# Antibody Fv variants against an antibiotic biosynthesis monooxygenase

The target was an antibiotic biosynthesis monooxygenase from Alphaproteobacteria.

Target sequence: MTAIGIIATLRVQPGKEEAFEGVFAELAAAVNANEAGNSFYKLFRTEAAGVYKVMECYDNEAAVEAHRASEHFRSLGAKLGPCLAGAPEIEKLTGA

Starting Fv, numbered sequentially along each chain: VH: EVQLVQSGAEVKKPGSSVKVSCKASGYTFSDSVISWVRQAPGQGLEWMGEIWIIFGVTYYAQKFQGRVTITADESTSTAYMELSSLRSEDTAVYYCARADFLEQYVDYWGQGTLVTVSS VL: NFMLTQPHSVSESPGKTVTISCTRSSGIIRSNNLQWYQQRPGSAPTTVIYRGSNRFSGVPDRFSGSIDSSSNSASLTISGLKTEDEADYYCQSKDSILSVHVFGGGTKLTVL

Backbone model:
């Protein structure tokens, strides 16, 4: 089984950072509580104001599919979308 | 088995609007990023904008900001692109294109819709 | 904003090999968001290469993609050319800051 990494870059509208971080904290808590196949799910600020990185690690492709299908991802993701200033950049990686 | 079927060709007058549909089948519609790309006669491909169905958000090329509206109806698995204030330069074939939101590359294209703007 | 520059046209004989270049004007070209599309006359584009070097389902293994970071360019290579390969080819990438997808100007491949 090959681990799957995801790095997402999210650009947040000026003034929406606090709301965005709050919703993301709820999402991360739900991932940590409910997704046995996820080993890492965290939000990081970058040097550029309003620009964040999300780092995620999953045991395998099935764990990624469970994440994308989960109610907590779909409902909380819908709350994150309006905070964004641009489309997410998503990089999917295969473990070495 | 994935299909993107677009509405038929249209002839429009300058100053009017056109709305092109793109019906998807063969995959989970809510996982899609649906892009709209146009191609004027003899010209290359030009990205107009996209909708991220899962997040309910849209992003537009600056050139079309204010004239283009991209929407989706999940109950019919159909995306729409509406272009207003049409001019002769908008004569083109309009394509919809689908990517999975995690994979982020286009895997399927619609057949194209010719929109002709003439008086 | 960046541009992707492709040669306007290339031609080669059946059975031979061609390479179509795609040079990015600013910012680093990265495989993770670099695609190639084929468009035959009168048809919609189809995906040939995704993420720099991965062949899309059903694409013959004589099509390959690569990145050359020293020249900030991508290449589509087609070996064993067939007359059915005659088409326009476009590279495409994304500007994540502006949320804009950029296409190269396209390359007309003629198989003589």

Nothing was measured in an assay; all structures and effects on binding were predicted by a model.

## 1. Heavy-chain Ile54Leu

Introducing heavy-chain Ile54Leu into the binder left its predicted affinity essentially unchanged. Both isomers lay against target Phe73 and Arg74, suggesting that either hydrophobic shape suited this helix, although heavy-chain Phe55 lost contact with target Phe73. The starting design remained the current lead.

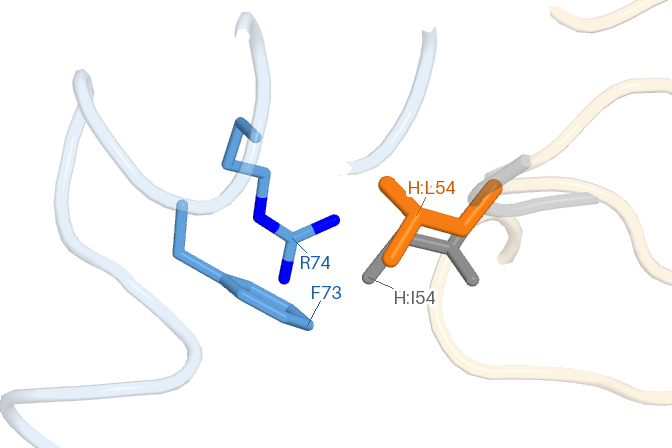
Heavy-chain Ile54Leu beside target Phe73 and Arg74, with the old side chain gray, the new one orange and target residues blue. Here and below, any dashes link polar atoms that lie close in one sampled model; the description keeps to bonds found in a majority of the models.

## 2. Heavy-chain Asp100Glu

In the presence of heavy-chain Asp100Glu, modelled binding appeared diminished. Either acid formed a salt bridge from CDR-H3 to target Arg68, so the contacts did not explain the decline. Glutamate's extra methylene may have been harder to accommodate. Aspartate was retained.

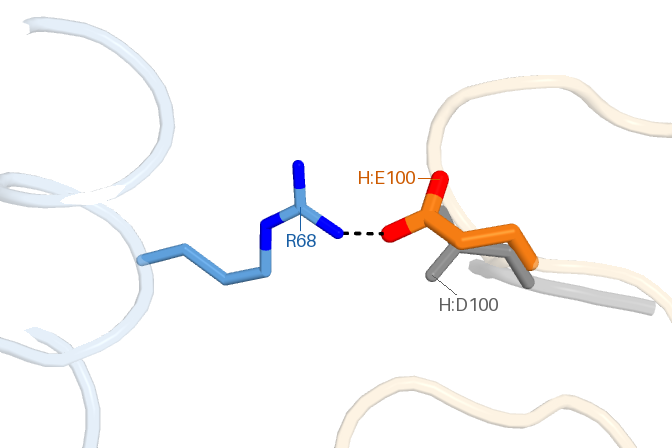
Heavy-chain Asp100Glu beside target Arg68.

## 3. Heavy-chain Ile54Leu and Val57Thr

The heavy-chain Ile54Leu and Val57Thr variant looked like a better binder than the current lead in the predictions. In CDR-H2, Leu54 preserved the contacts with target Phe73 and Arg74, while Thr57 kept valine's contact with target Gly81 but not Pro82. Heavy-chain Phe55 exchanged target Phe73 for Gly81 and Pro88, and light-chain Ser99 settled against target Ala87.

Because Ile54Leu alone had been neutral, the gain probably came from the more polar threonine or from the pairing. Both mutations were carried forward.

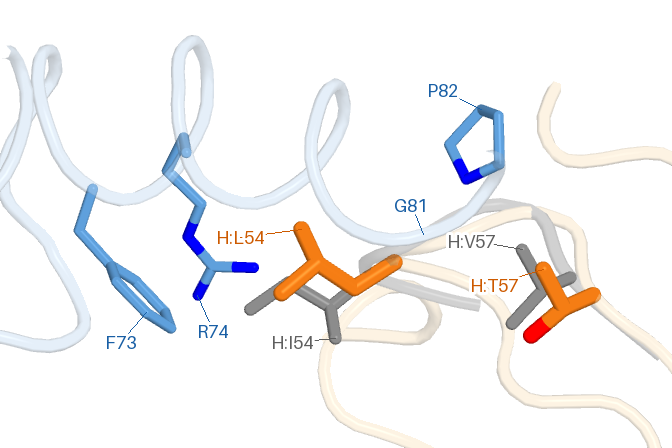
Heavy-chain Ile54Leu and Val57Thr with target Phe73, Arg74, Gly81 and Pro82.

## 4. Heavy-chain Thr57Asp and Asp100Glu

Introducing heavy-chain Thr57Asp and Asp100Glu greatly decreased predicted affinity. Asp57 only grazed target Gly81, where threonine had rested, while Glu100 maintained the bridge to target Arg68. Nearby packing shifted, with heavy-chain Phe55 trading target Gly81 and Pro88 for Ala78. The decline exceeded that from Asp100Glu alone in step 2, suggesting an added cost for placing a charge against an uncharged surface. Neither mutation was kept.

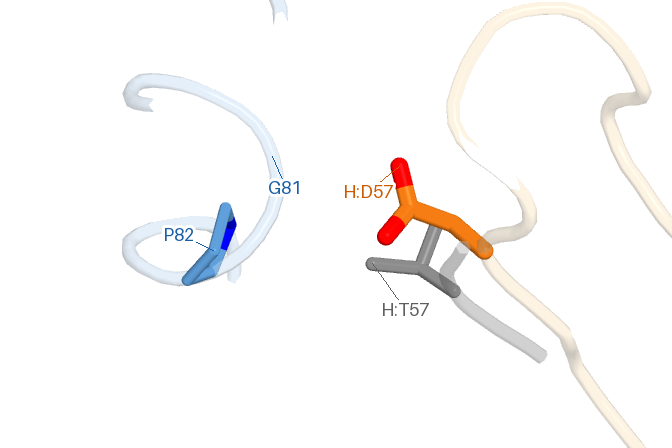
Heavy-chain Thr57Asp beside target Gly81 and Pro82.

## 5. Heavy-chain Ser30Ile and Phe55Tyr

With heavy-chain Ser30Ile and Phe55Tyr present, computed binding appeared enhanced. In CDR-H1, Ile30 replaced serine's hydrogen bond to target Arg74 with packing, which arginine's long aliphatic stem can support. Tyr55 retained phenylalanine's contacts with target Gly77, Gly81, Leu84 and Pro88 and added Leu80. Heavy-chain Tyr59 also gained a hydrogen bond to the backbone of target Ala87.

Broader nonpolar contact may have helped, but the two contributions could not be separated. This variant became the current lead.

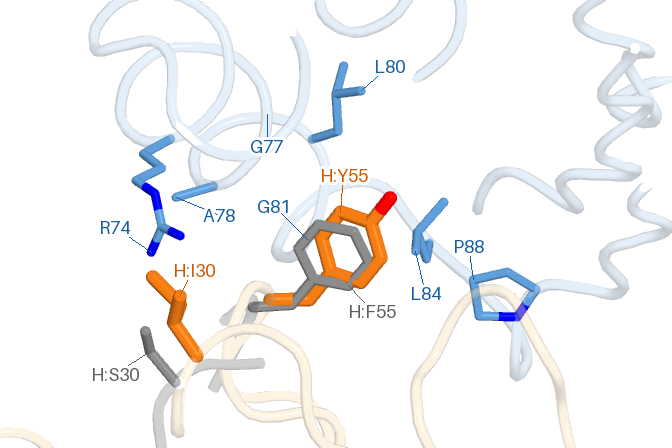
Heavy-chain Ser30Ile and Phe55Tyr with target Arg74, Gly77, Leu80, Gly81, Leu84 and Pro88.

## 6. Heavy-chain Tyr55Thr and Phe101Tyr

The heavy-chain Tyr55Thr and Phe101Tyr variant was predicted to be a worse binder than the current lead. Of the target patch that tyrosine had covered, the small Thr55 reached only Gly81. In CDR-H3, Tyr101 still met target Arg68 but exchanged Phe73 for Ile90. Light-chain hydrogen bonds to target Arg11 also disappeared. Lost aromatic coverage was a plausible cause, though not an isolated one, and the pair was dropped.

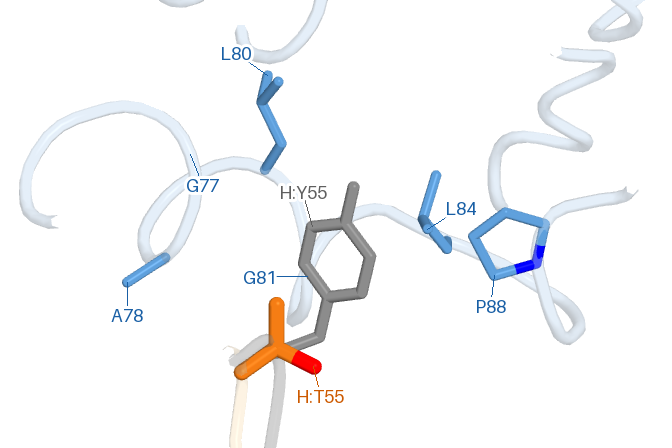
Heavy-chain Tyr55Thr with target Gly77, Leu80, Gly81, Leu84 and Pro88.

## 7. Heavy-chain Asp100Asn and light-chain Ser99Met

Introducing heavy-chain Asp100Asn and light-chain Ser99Met sharply decreased expected affinity. Neutral Asn100 could not sustain the salt bridge to target Arg68. In CDR-L3, Ser99 had hydrogen-bonded to target Arg11 and the Ala87 backbone, whereas methionine merely leaned on target Gly86. Either loss of polar pairing could have contributed, and the current lead stood.

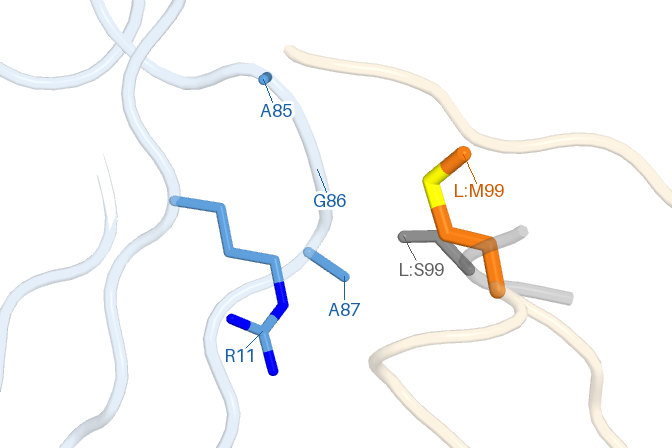
Light-chain Ser99Met with target Arg11, Ala85, Gly86 and Ala87.

## 8. Heavy-chain Phe101Met

In the presence of heavy-chain Phe101Met, predicted binding appeared enhanced. Phenylalanine had touched target Arg68 and Phe73, whereas methionine touched only Phe73, so no new contact accounted for the gain. A slimmer, flexible hydrophobic chain may have fitted more easily beside the target's ring. The mutation joined the current lead.

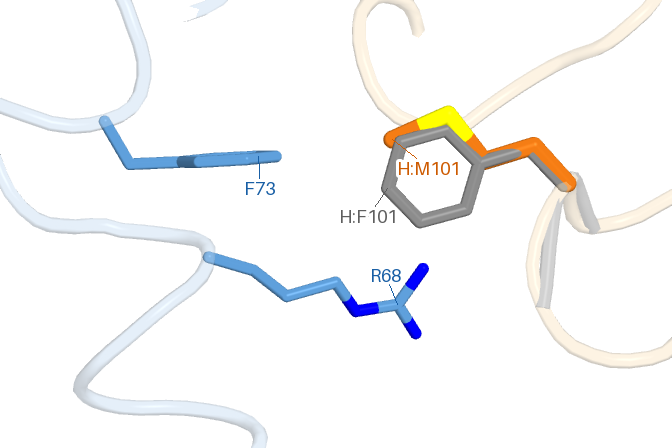
Heavy-chain Phe101Met beside target Arg68 and Phe73.

## 9. Heavy-chain Met101Asp and light-chain Lys94Ile

The variant with heavy-chain Met101Asp and light-chain Lys94Ile looked neither better nor worse than the current lead in modelled binding. Asp101 gave up packing against target Phe73 for a salt bridge to Arg68, while heavy-chain Asp31 switched its bridge from target Arg68 to Arg74. Ile94 lost lysine's hydrogen bond to the target Pro88 backbone, but heavy-chain Gln104 formed one there. These exchanges may have balanced out. Neither mutation was adopted.

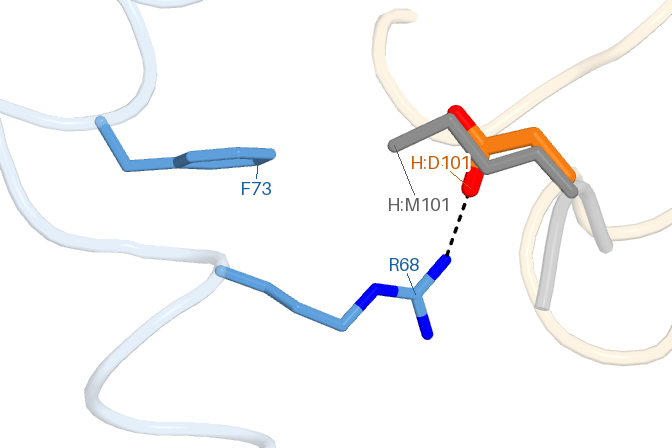
Heavy-chain Met101Asp beside target Arg68 and Phe73.

## 10. Light-chain Ser96Val and Ile97Asp

Introducing light-chain Ser96Val and Ile97Asp left computed affinity about the same. Val96 replaced a hydrogen bond to target Glu89 with packing. Both CDR-L3 positions still bonded to target Arg11 through their own backbones, which may explain their tolerance of different side chains. The current lead was retained.

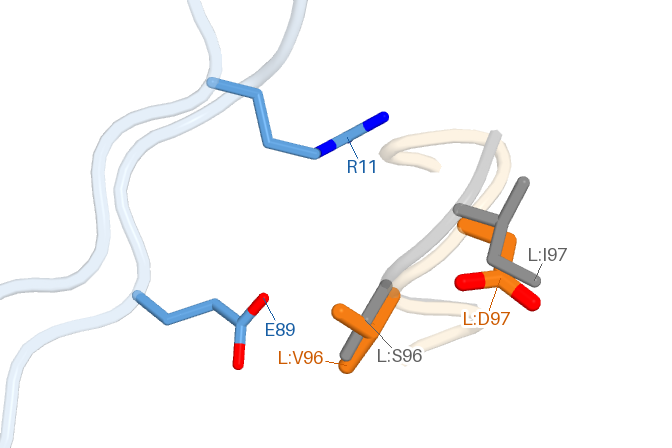
Light-chain Ser96Val and Ile97Asp with target Arg11 and Glu89.

## 11. Heavy-chain Asp31Ala

With heavy-chain Asp31Ala present, modelled binding appeared unaffected. Alanine still touched target Arg68 but lacked the salt bridge, and some packing elsewhere was lost. Aspartate had also sat near the like charge of target Glu65, so relief of that repulsion may have offset the losses. The mutation was not kept.

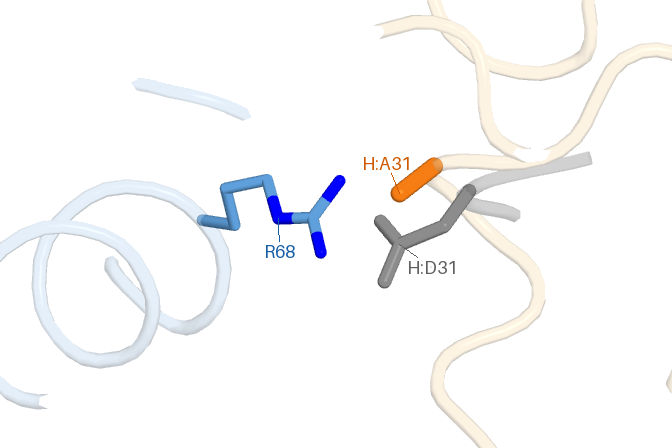
Heavy-chain Asp31Ala beside target Arg68.

## 12. Heavy-chain Asp100Ser and Glu103Asp

The heavy-chain Asp100Ser and Glu103Asp variant looked like a worse binder than the current lead in the model. Ser100 had no stable contact to replace the bridge to target Arg68. Asp103 kept its charge but seemed too short to maintain glutamate's bridge to target Lys92. Packing against target Phe73 and Ile90 also thinned. The cost could not be assigned to either mutation, and both were discarded.

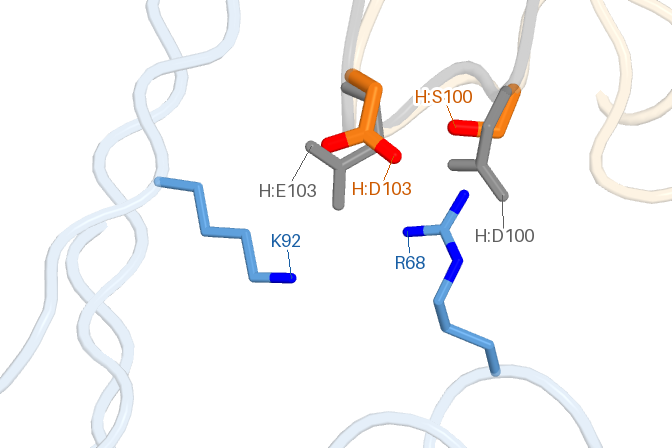
Heavy-chain Asp100Ser and Glu103Asp with target Arg68 and Lys92.

## 13. Heavy-chain Tyr59Leu and light-chain Lys94Tyr

Introducing heavy-chain Tyr59Leu and light-chain Lys94Tyr decreased predicted affinity. Tyr59 had covered target Gly86 and Ala87 and hydrogen-bonded to their backbones; leucine, lacking a hydroxyl, only rested on Ala87. Tyr94 lost lysine's bond to the target Pro88 backbone, and light-chain Ser99 released target Ala87. Together, these losses suggested that this target loop favored well-placed polar partners. The current lead was unchanged.

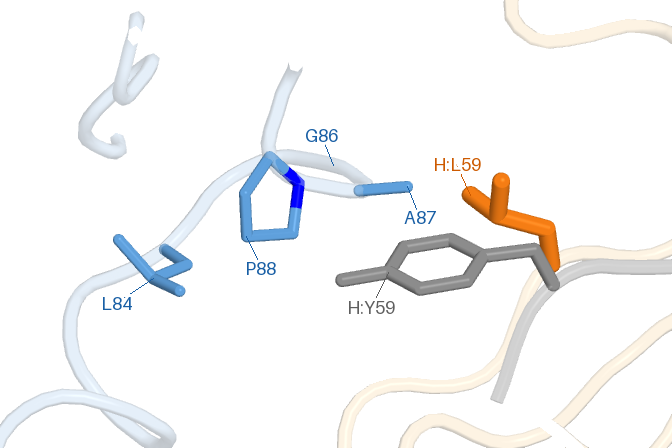
Heavy-chain Tyr59Leu with target Leu84, Gly86, Ala87 and Pro88.

## 14. Light-chain Ile97Lys

In the presence of light-chain Ile97Lys, computed binding appeared unaffected. The residue lost its backbone hydrogen bond to target Arg11, and light-chain Ser96 lost its bond to target Glu89. Neither bond therefore seemed essential. Isoleucine stayed in the current lead.

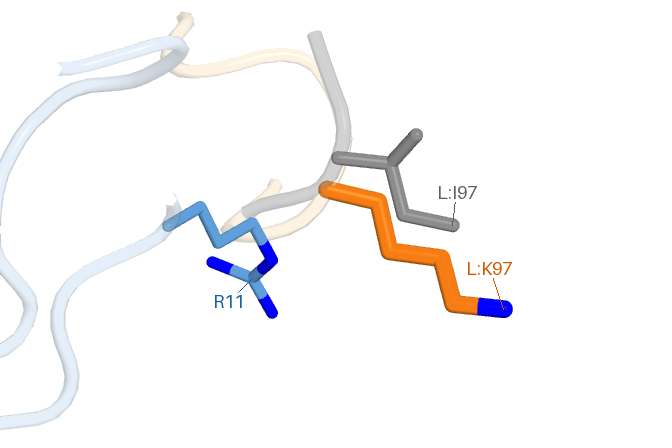
Light-chain Ile97Lys beside target Arg11.

## 15. Heavy-chain Asp31Asn and Leu54Phe

The heavy-chain Asp31Asn and Leu54Phe variant was predicted to bind about as well as the current lead. Like alanine before it, Asn31 removed both the bridge to target Arg68 and the repulsion from Glu65. Phe54 extended leucine's footprint on target Phe73 and Arg74 to Gly77 and Ala78, but heavy-chain Tyr55 lost target Gly77. The larger ring may have mostly redistributed packing, and the pair was not carried forward.

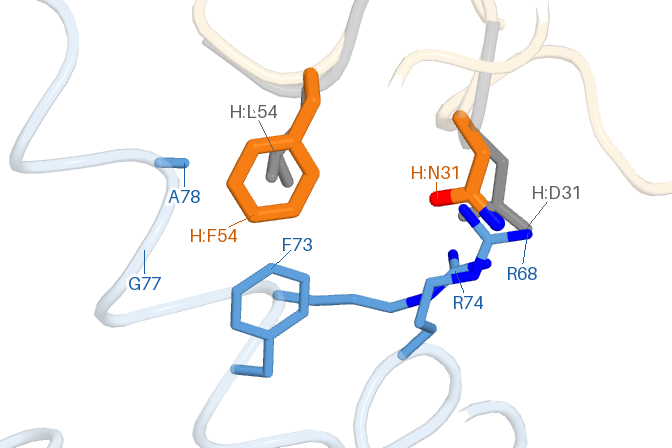
Heavy-chain Asp31Asn and Leu54Phe with target Arg68, Phe73, Arg74, Gly77 and Ala78.

## 16. Heavy-chain Leu102Asp

Introducing heavy-chain Leu102Asp greatly decreased modelled affinity. This CDR-H3 leucine had nestled against target Ile6, Arg68 and Ile90, whereas aspartate made only a salt bridge to Arg68. Heavy-chain Trp52 and Met101 also lost target Ile90 and Phe73, respectively. The new ion pair apparently could not repay the loss of hydrophobic packing, and leucine was retained.

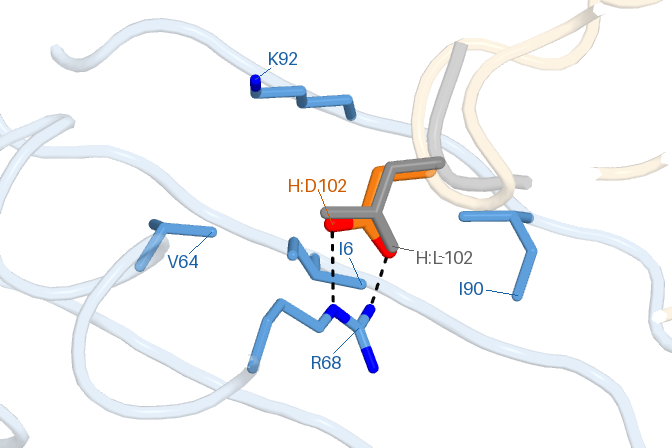
Heavy-chain Leu102Asp with target Ile6, Val64, Arg68, Ile90 and Lys92.

## 17. Heavy-chain Tyr55Phe and Leu102Asp

With heavy-chain Tyr55Phe and Leu102Asp present, predicted binding appeared strongly diminished. Phe55 kept tyrosine's contacts with target Gly77, Gly81 and Pro88 but not Leu84, while Asp102 again traded nonpolar packing for a bridge to target Arg68. Given step 16, Leu102Asp was probably sufficient to explain the decline. Neither mutation was kept.

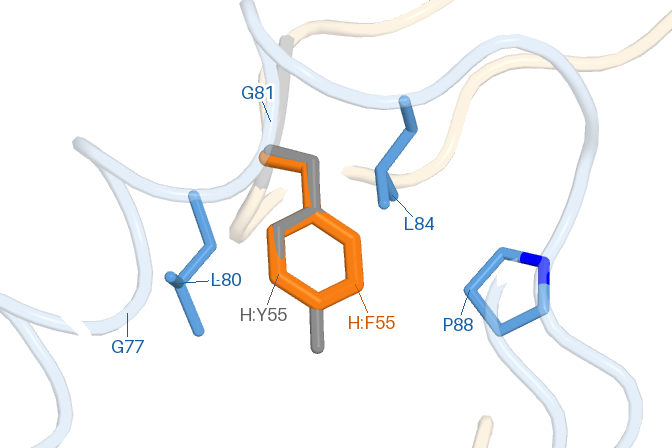
Heavy-chain Tyr55Phe with target Gly77, Leu80, Gly81, Leu84 and Pro88.

## Final design and target preferences

The best design was the step 8 variant, carrying heavy-chain Ser30Ile, Ile54Leu, Phe55Tyr, Val57Thr and Phe101Met. It was predicted to bind far better than the starting Fv, and its interface was modelled with confidence.

Final sequence: VH: EVQLVQSGAEVKKPGSSVKVSCKASGYTFIDSVISWVRQAPGQGLEWMGEIWILYGTTYYAQKFQGRVTITADESTSTAYMELSSLRSEDTAVYYCARADMLEQYVDYWGQGTLVTVSS VL: NFMLTQPHSVSESPGKTVTISCTRSSGIIRSNNLQWYQQRPGSAPTTVIYRGSNRFSGVPDRFSGSIDSSSNSASLTISGLKTEDEADYYCQSKDSILSVHVFGGGTKLTVL

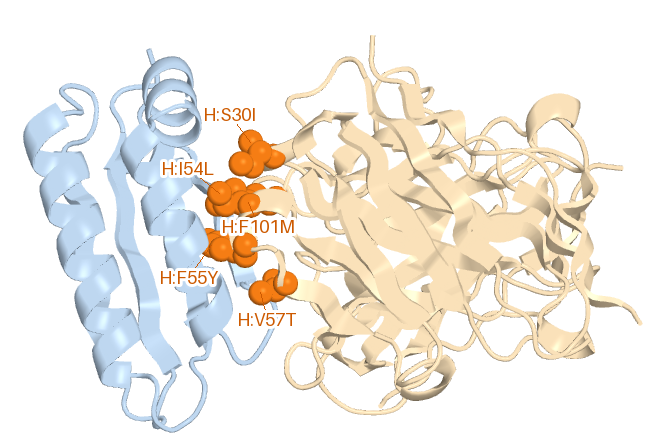
The final complex, with the target pale blue, the binder pale orange and side chains that differ from the start as orange spheres.

In CDR-H3, the predictions favored hydrophobic Leu102 against target Ile6 and Ile90, a short acid, Asp100, paired with target Arg68, and flexible Met101 beside target Phe73. Evidence from paired mutations also supported heavy-chain Glu103 reaching target Lys92.

Along the target surface from Phe73 to Pro88, the favored heavy chain combined hydrophobic residues at 30 and 54, aromatic Tyr55 and small, uncharged Thr57. Its Trp52 lay against target Ala87, Pro88 and Ile90 but was never varied. The target backbone from Gly86 to Pro88 appeared to prefer hydrogen-bonding partners, supplied by heavy-chain Tyr59 and light-chain Lys94 and Ser99, although Lys94 was replaced without net cost in one pairing. Heavy-chain positions 31 and 54 and light-chain positions 96 and 97 tolerated the substitutions tried.

The predictions argued most directly against aspartate at heavy-chain 102, even with its added salt bridge, and against replacing heavy-chain Asp100, since every variant that did so fared worse. Less directly, they disfavored a small residue at heavy-chain 55, an acid at heavy-chain 57, and removal of the hydroxyl-bearing side chains at heavy-chain 59 and light-chain 99.